Client: The target is a histidine kinase from Duganella, possibly just one domain of it.

Target sequence: MQTSYSSKRVLIVDDNAQAADVASELLDLCGYQTAVAYGGQQGLQAAASFAPDVILLDLGMPGMDGFQLAAALRARPDFRDVALVAFSAWGDNFTRQRTRAAGFDQHLTKPASLDEIVDTIAAACHA

Starting minibinder: PPSVEEIEEEYPDQARKYRREIRELRRRGGPRARLEAKLYSLQFAQFQADVEERLREARERERRR

Folding the sequences together gives this model.
């Protein structure tokens, strides 16, 4: 039986399709509604069509990277309230300052357990 | 930016952390734990590739000094 926070819509943007699909499957099991996009341009299109509450956004994508996608989303009034969670292999101060400056609400550093991902999504949605 | 020495000192501890978490999830068992272990394994593969690239860049910087 599903409980409480299952109404939130999570868009996962990651050019590693296996990683995106596995994360989506795990978040579905947690009760979220999910969509995946496998690149920054696709992520922008998916944000418009899926209308997510939160975007889990890999920073190291080729082409349009996670910082560029965040800037594009923050430039648009229709995405003003969307929570942005940066997902990065690196948690050093320089990277964290970059993500804060780009308008990310939370920074999730790999390795990240399912519990950490869920907790970070919840924090981003309740801020 | 980190030196070759700093990168080489951090990698074994991080690799050990990834391997421990994957091992624990596999010991727990079941389809959900297998998916969680897969997620960690994919994160670990990305970390290894990033470390190799950072080492290449750091060695290039130190050769130019």
């Amino acid at each position: 039986m599903q409980t409480s926070y299952s109404s939130k819509r999570v868009l996962i943007v990651d050019d590693n399709a296996q990683a995106a699909d596995v994360a989506s499957e795990l978040l579905d099991l947690c009760g979220y509604q999910t969509a995946v996009a496998y690149g920054g341009q696709q992520g922008l299109q998916a944000a418009a069509s899926f209308a997510p509450d939160v975007i889990l956004l890999d920073l190291g994508m080729p082409g349009m990277d996670g910082f560029q996608l965040a800037a594009a989303l923050r430039a648009r009034p229709d995405f003003r309230d969307v929570a942005l969670v940066a997902f990065s292999a690196w948690g050093d101060n320089f990277t964290r300052q970059r993500t804060r400056a780009a308008g990310f609400d939370q920074h999730l550093t790999k390795p990240a357990s399912l519990d950490e991902i869920v907790d970070t999504i919840a924090a981003a949605c309740h801020a | 930016p980190p030196s070759v020495e700093e990168i080489e000192e951090e990698y074994p501890d991080q690799a050990r952390k990834y391997r421990r978490e994957i091992r624990e999830l596999r010991r727990r068992g079941g389809p959900r734990a297998r998916l969680e272990a897969k997620l960690y394994s994919l994160q670990f593969a990305q970390f290894q590739a990033d470390v190799e690239e950072r080492l290449r860049e750091a060695r290039e910087r130190e050769r130019r000094r």

Every effect on binding discussed here rests on computed structures and interfaces rather than experiments.

Client: How do K38M and R54Q together affect recognition of the target?

Consultant: Predicted recognition looks essentially the same, so the starting design remains the incumbent. On the binder's second helix, Met38 still touches the target's Val22, and Gln54 its Trp90. Neither contact seems to need a positive charge.

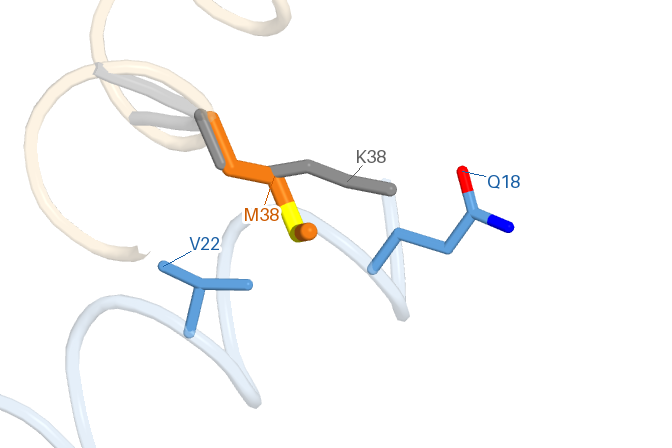
K38M near the target's Gln18 and Val22, with the old side chain gray, the new one orange and target residues blue. Dashes in these pictures mark polar contacts in a single prediction; the text follows the consensus of the predictions, so the two can differ.

Client: Would the E36Y mutant bind better or worse than the incumbent?

Consultant: Worse, by prediction. Glu36, on the second helix, lies against the target's Leu26 and Leu114. Tyrosine keeps both and adds hydrogen bonds to the backbone of Ala112, Ser113 and Leu114, so the contacts don't explain the loss.

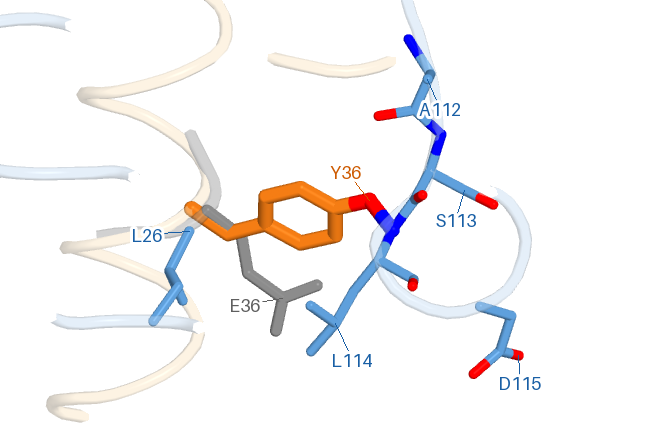
E36Y beside the target's Leu26 and Ala112 through Asp115.

Client: Does D50E favour binding or disfavour it?

Consultant: It favours it in the model and is carried forward. This second-helix side chain lengthens and trades the target's Trp90 for Ala89. The binder's Ile7 picks up Trp90 and its Gln43 reaches Phe87, though some other contacts fade. The gain may come from this wider resettling.

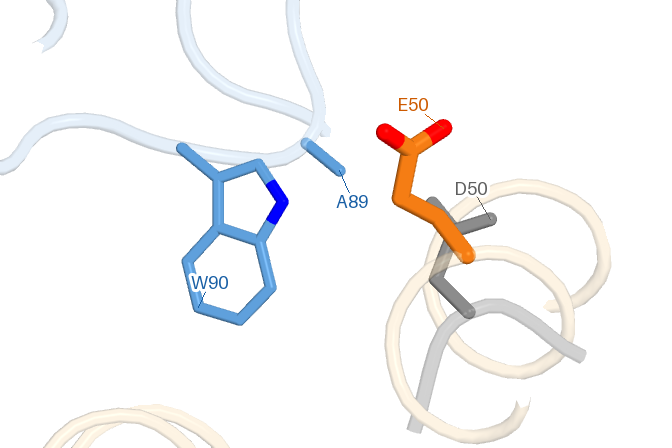
D50E with the target's Ala89 and Trp90.

Client: In which direction does E36A push binding?

Consultant: Downward, the prediction says. Alanine loses the target's Leu114 and only grazes Leu26. Glutamate's longer carbon chain probably covers these leucines in a way a methyl group cannot.

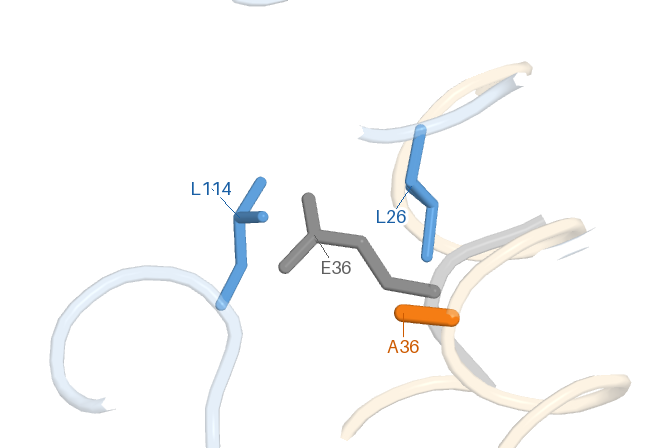
E36A facing the target's Leu26 and Leu114.

Client: What happens to recognition with E36Y, L39F and Y40T combined?

Consultant: Predicted recognition suffers badly. Tyr36 makes the same contacts as before. Next along the helix, Phe39 gives up the target's Ala19 but reaches Phe87 and Ile117. Thr40 merely brushes Pro111, where tyrosine covered Pro111 through Ser113. E36Y is already unfavourable alone, and the further damage can't be divided between the other two.

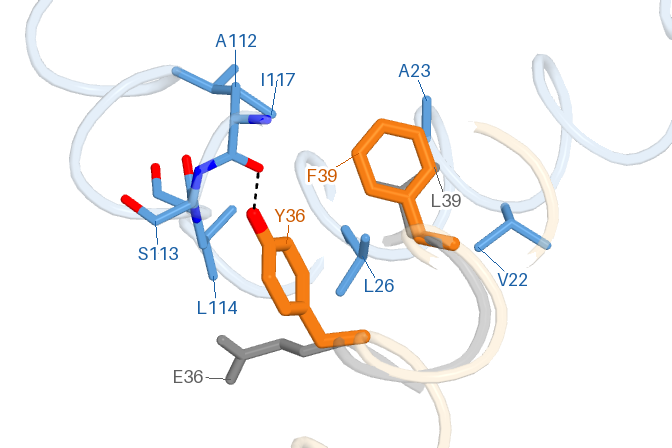
L39F and E36Y among the target's Val22, Ala23, Leu26, Leu114 and Ile117.

Client: Would a mutant with I7Y, L35K and Q46F bind better or worse?

Consultant: Far worse in the prediction, with no reliable binding pose. In the incumbent, first-helix Ile7 touches the target's Trp90, second-helix Leu35 rests on Val22, Glu25 and Leu26, and Gln46 hydrogen-bonds to Asp14. Putting charge on a largely greasy patch or a ring in a polar site could each be costly, but no single cause is isolated.

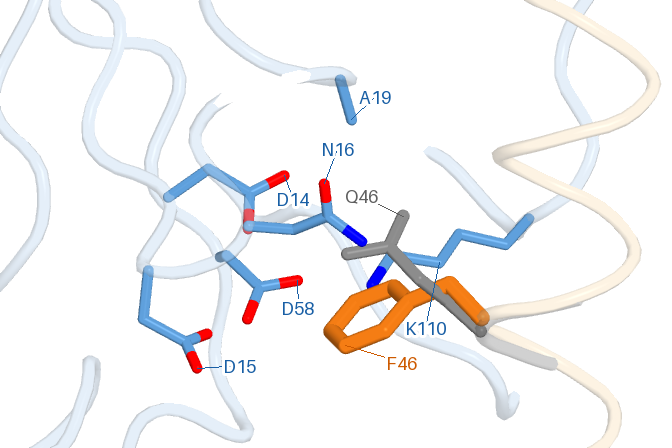
Q46F laid onto the earlier design's pose, near the target's Asp14, Asn16 and Lys110.

Client: Do E21M and R32M together favour binding?

Consultant: They seem neutral in the model. Both replace charged residues that scarcely reach the target. First-helix Met21 meets its Pro111 and Ser113, and second-helix Met32 its Leu29. Lost contacts with the target's Trp90 and Val22 may offset that.

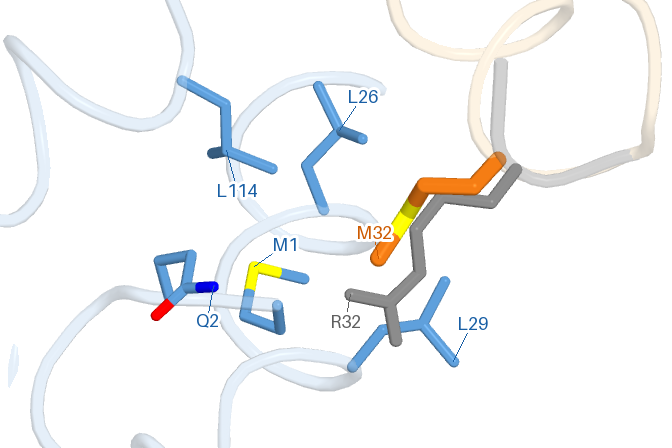
R32M near the target's Leu26, Leu29 and Leu114.

Client: Which way does P2L push binding?

Consultant: Upward, as computed, and it joins the incumbent. Neither residue, in the binder's opening loop, touches the target steadily. The binder's Gln46 gains a hydrogen bond to the target's Lys110, so the benefit may be indirect.

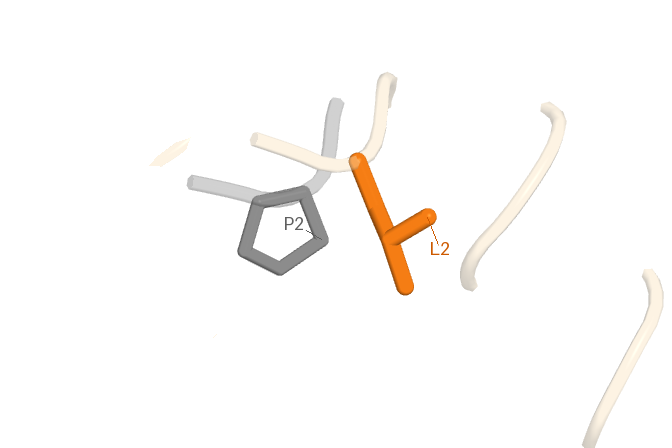
P2L, with no target residue close enough to be drawn.

Client: How does E21M alone affect recognition?

Consultant: Modelled recognition suffers. Methionine again reaches the target's Pro111 and Ser113, but the binder's Gln43 loses Phe87 and Pro111. The new contact perhaps comes at the expense of the second helix's fit.

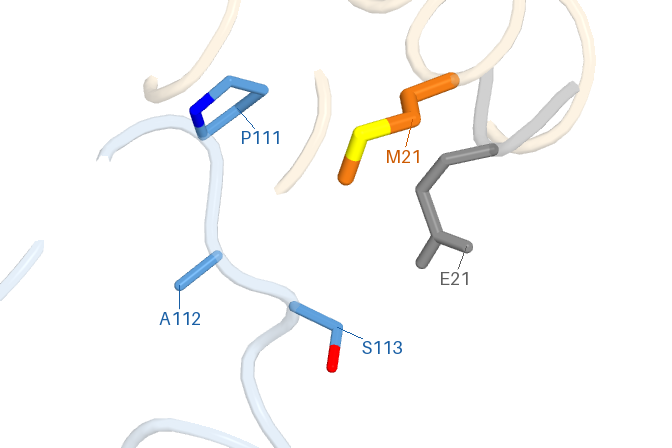
E21M beside the target's Pro111, Ala112 and Ser113.

Client: Would Y40L bind better or worse than the incumbent?

Consultant: It is expected to bind worse. Tyrosine spans the target's loop from Pro111 to Ser113, whereas leucine reaches only Pro111. The binder's Leu39 and Gln43 also shed contacts, so the cost may extend beyond the missing ring.

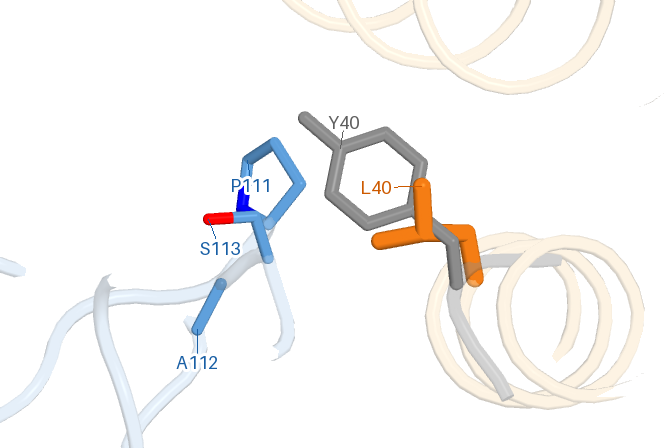
Y40L against the target's Pro111, Ala112 and Ser113.

Client: Does F44H favour binding or disfavour it?

Consultant: The model disfavours it. Phe44, one helical turn on, leans against the target's Pro111, while histidine makes no lasting contact. Proline's ring plausibly prefers the larger, less polar partner.

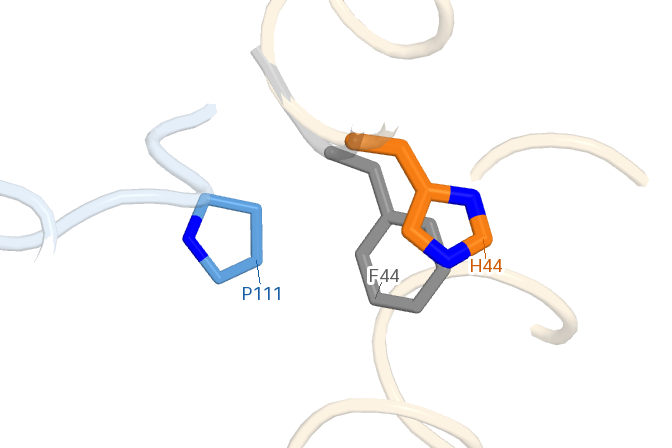
F44H near the target's Pro111.

Client: Where does E36T take binding?

Consultant: Sharply downward, by prediction. Threonine hardly reaches the target's Leu26 and Leu114. It is short and branched near the backbone, which also suits helices poorly. Glutamate outperforms alanine, threonine and tyrosine here, so reach alone can't be the whole explanation.

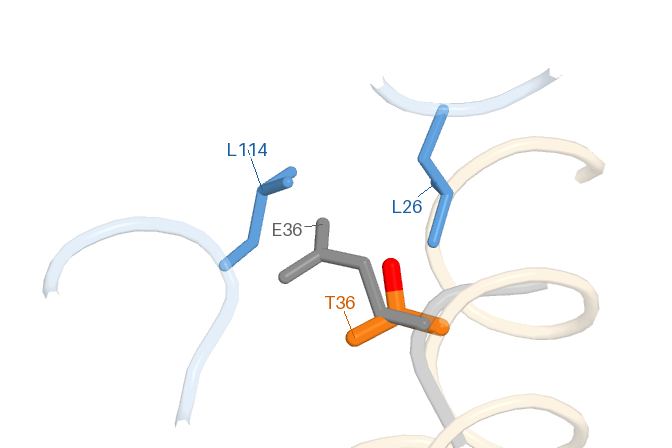
E36T opposite the target's Leu26 and Leu114.

Client: What does Q43V do to recognition?

Consultant: Predicted recognition falls steeply. Gln43, midway along the second helix, contacts the target's Phe87, Pro111 and Ala112 and hydrogen-bonds to the Ala112 backbone. Valine touches only Lys110, and the binder's Gln46 loses its bond to Asp14. This site seems to want a polar tip.

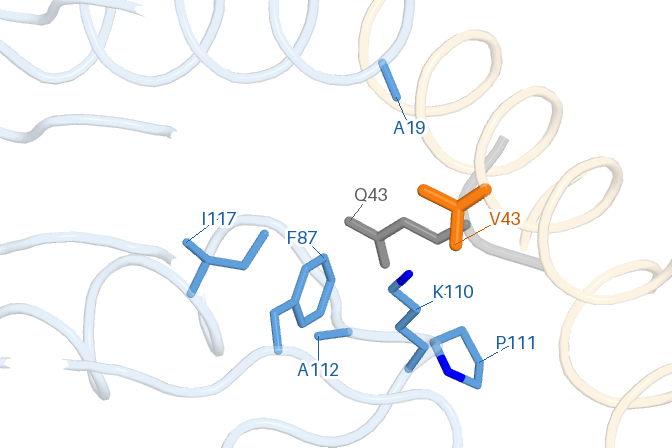
Q43V among the target's Phe87, Lys110, Pro111 and Ala112.

Client: Would E10I with K38R bind better or worse?

Consultant: Better, in the prediction, and both are kept. Position 10, on the first helix, has no stable target contact either way, and Arg38 touches the target's Val22 as lysine did. The binder's Tyr11 and Phe47 gain contact with Trp90, which may explain the improvement, though neither mutation can claim it alone.

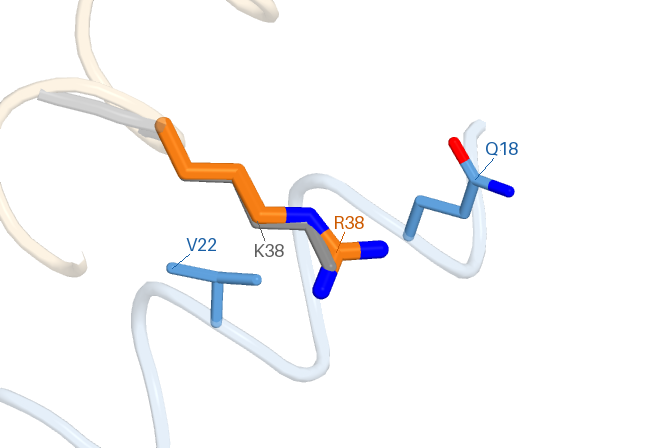
K38R beside the target's Gln18 and Val22.

Client: Do Y40S and E50D favour binding or disfavour it?

Consultant: Neither, the model suggests, so the incumbent stands. Serine lets go of most of the target's Pro111 to Ser113 loop. Asp50 keeps Ala89 and Trp90 but lacks the hydrogen bond that Glu50 now makes to Trp90. The contacts don't explain the tie, which cautions against calling Tyr40 or Glu50 indispensable.

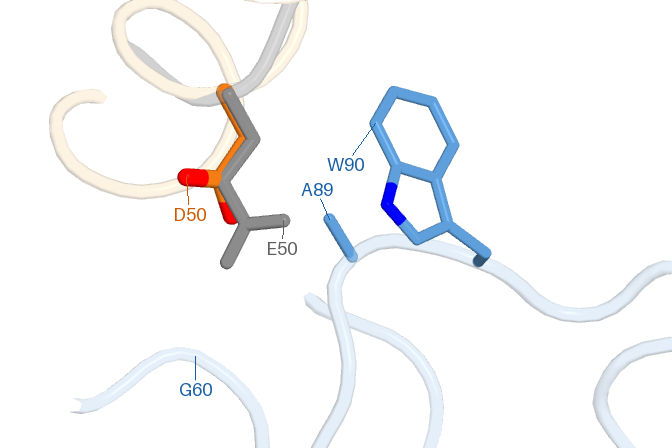
E50D near the target's Gly60, Ala89 and Trp90.

Client: In which direction do Y18F, R26K and Q43D push binding?

Consultant: Downward, as modelled. First-helix positions 18 and 26 have no steady target contact before or after. Asp43 loses glutamine's bond to the target's Ala112 backbone and sits near the negative Asp14, while the binder's Gln46 loses its bond to that aspartate. Uncompensated repulsion is a plausible cause.

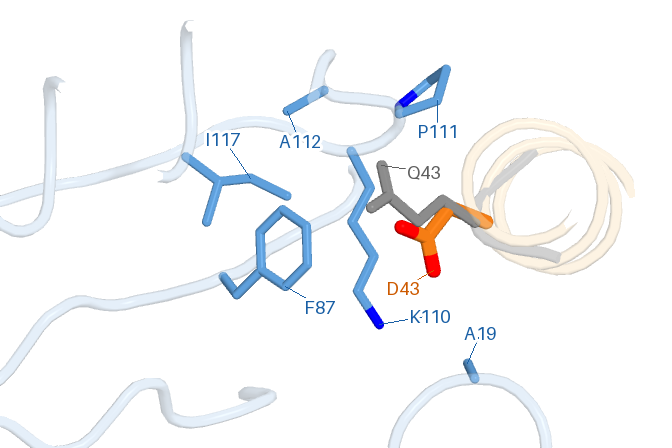
Q43D with the target's Phe87, Lys110, Pro111 and Ala112.

Client: How is recognition affected by P12R, Y18F and Q43D?

Consultant: Predicted recognition improves, and all three are carried forward. Asp43 is still near the target's Asp14 but now forms a salt bridge with Lys110. Phe18 settles on Ala89, Lys110 and Pro111, and the binder's Leu2 and Ile10 reach Phe94 and Trp90 respectively. Arg12 makes no steady contact, yet this mutant differs from the previous one only at positions 12 and 26. Removing a proline from the first helix may let it seat differently.

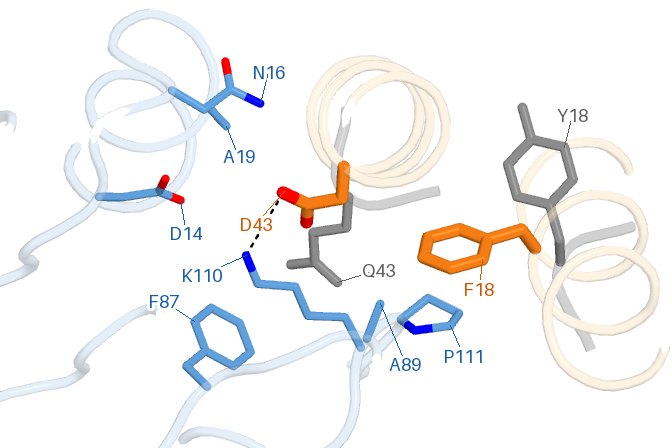
Q43D and Y18F near the target's Asp14, Ala89, Lys110 and Pro111.

Client: Would P1E bind better or worse than the incumbent?

Consultant: About the same, by prediction, so it isn't kept. The binder's terminal proline only skims the target's Phe94, and glutamate has no steady contact, so little seems at stake.

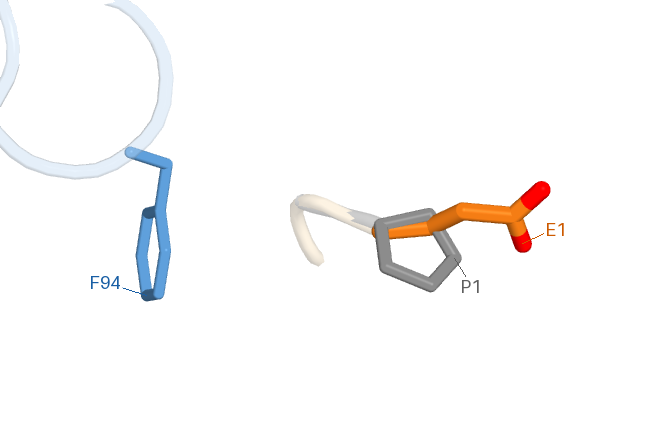
P1E near the target's Phe94.

Client: Does Q46H favour binding or disfavour it?

Consultant: Neither, as computed, and glutamine stays. In this incumbent it only grazes the target's Asp15, Asn16 and Gly60. Histidine hydrogen-bonds to Asp15 and rests on Asn16 without a clear benefit, perhaps because water solvates these polar groups just as well.

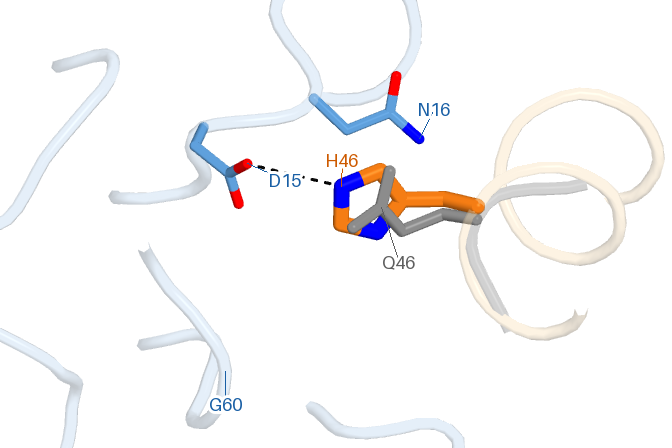
Q46H beside the target's Asp15, Asn16 and Gly60.

Client: Which design comes out best overall?

Consultant: The one carrying P2L, E10I, P12R, Y18F, K38R, Q43D and D50E. It is predicted to bind far better than the start, with a confidently modelled interface.

Its sequence is: PLSVEEIEEIYRDQARKFRREIRELRRRGGPRARLEARLYSLDFAQFQAEVEERLREARERERRR

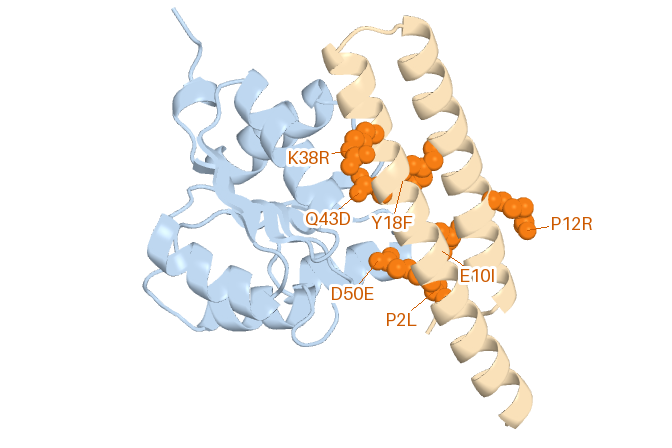
The whole final complex, with the target pale blue, the binder pale orange and side chains that differ from the start as orange spheres.

Client: What does this target want from a binder?

Consultant: The predictions favour covering three regions. The target's helical patch around Ala19, Val22 and Leu26 takes the binder's Leu35, Leu39 and Leu42, with glutamate preferred at 36. Its loop from Lys110 to Ser113 suits aromatic rings at binder positions 18, 40 and 44, although Tyr40's importance depends on context. Its Trp90 is surrounded by the binder's Ile10, Phe47, Val51 and Arg54, with a hydrogen bond from Glu50.

Binder position 43 does best with a polar group that has a partner: glutamine bonded to the target's backbone, or aspartate paired with Lys110. Positions 1, 38 and 46 tolerate some change.

The predictions argue against short side chains or tyrosine at 36, methionine alone at 21, leucine at 40, valine at 43, histidine at 44, and an unpaired negative charge near the target's Asp14. Extra contacts don't guarantee a gain, and residues that never touch the target can still influence how the binder is predicted to sit.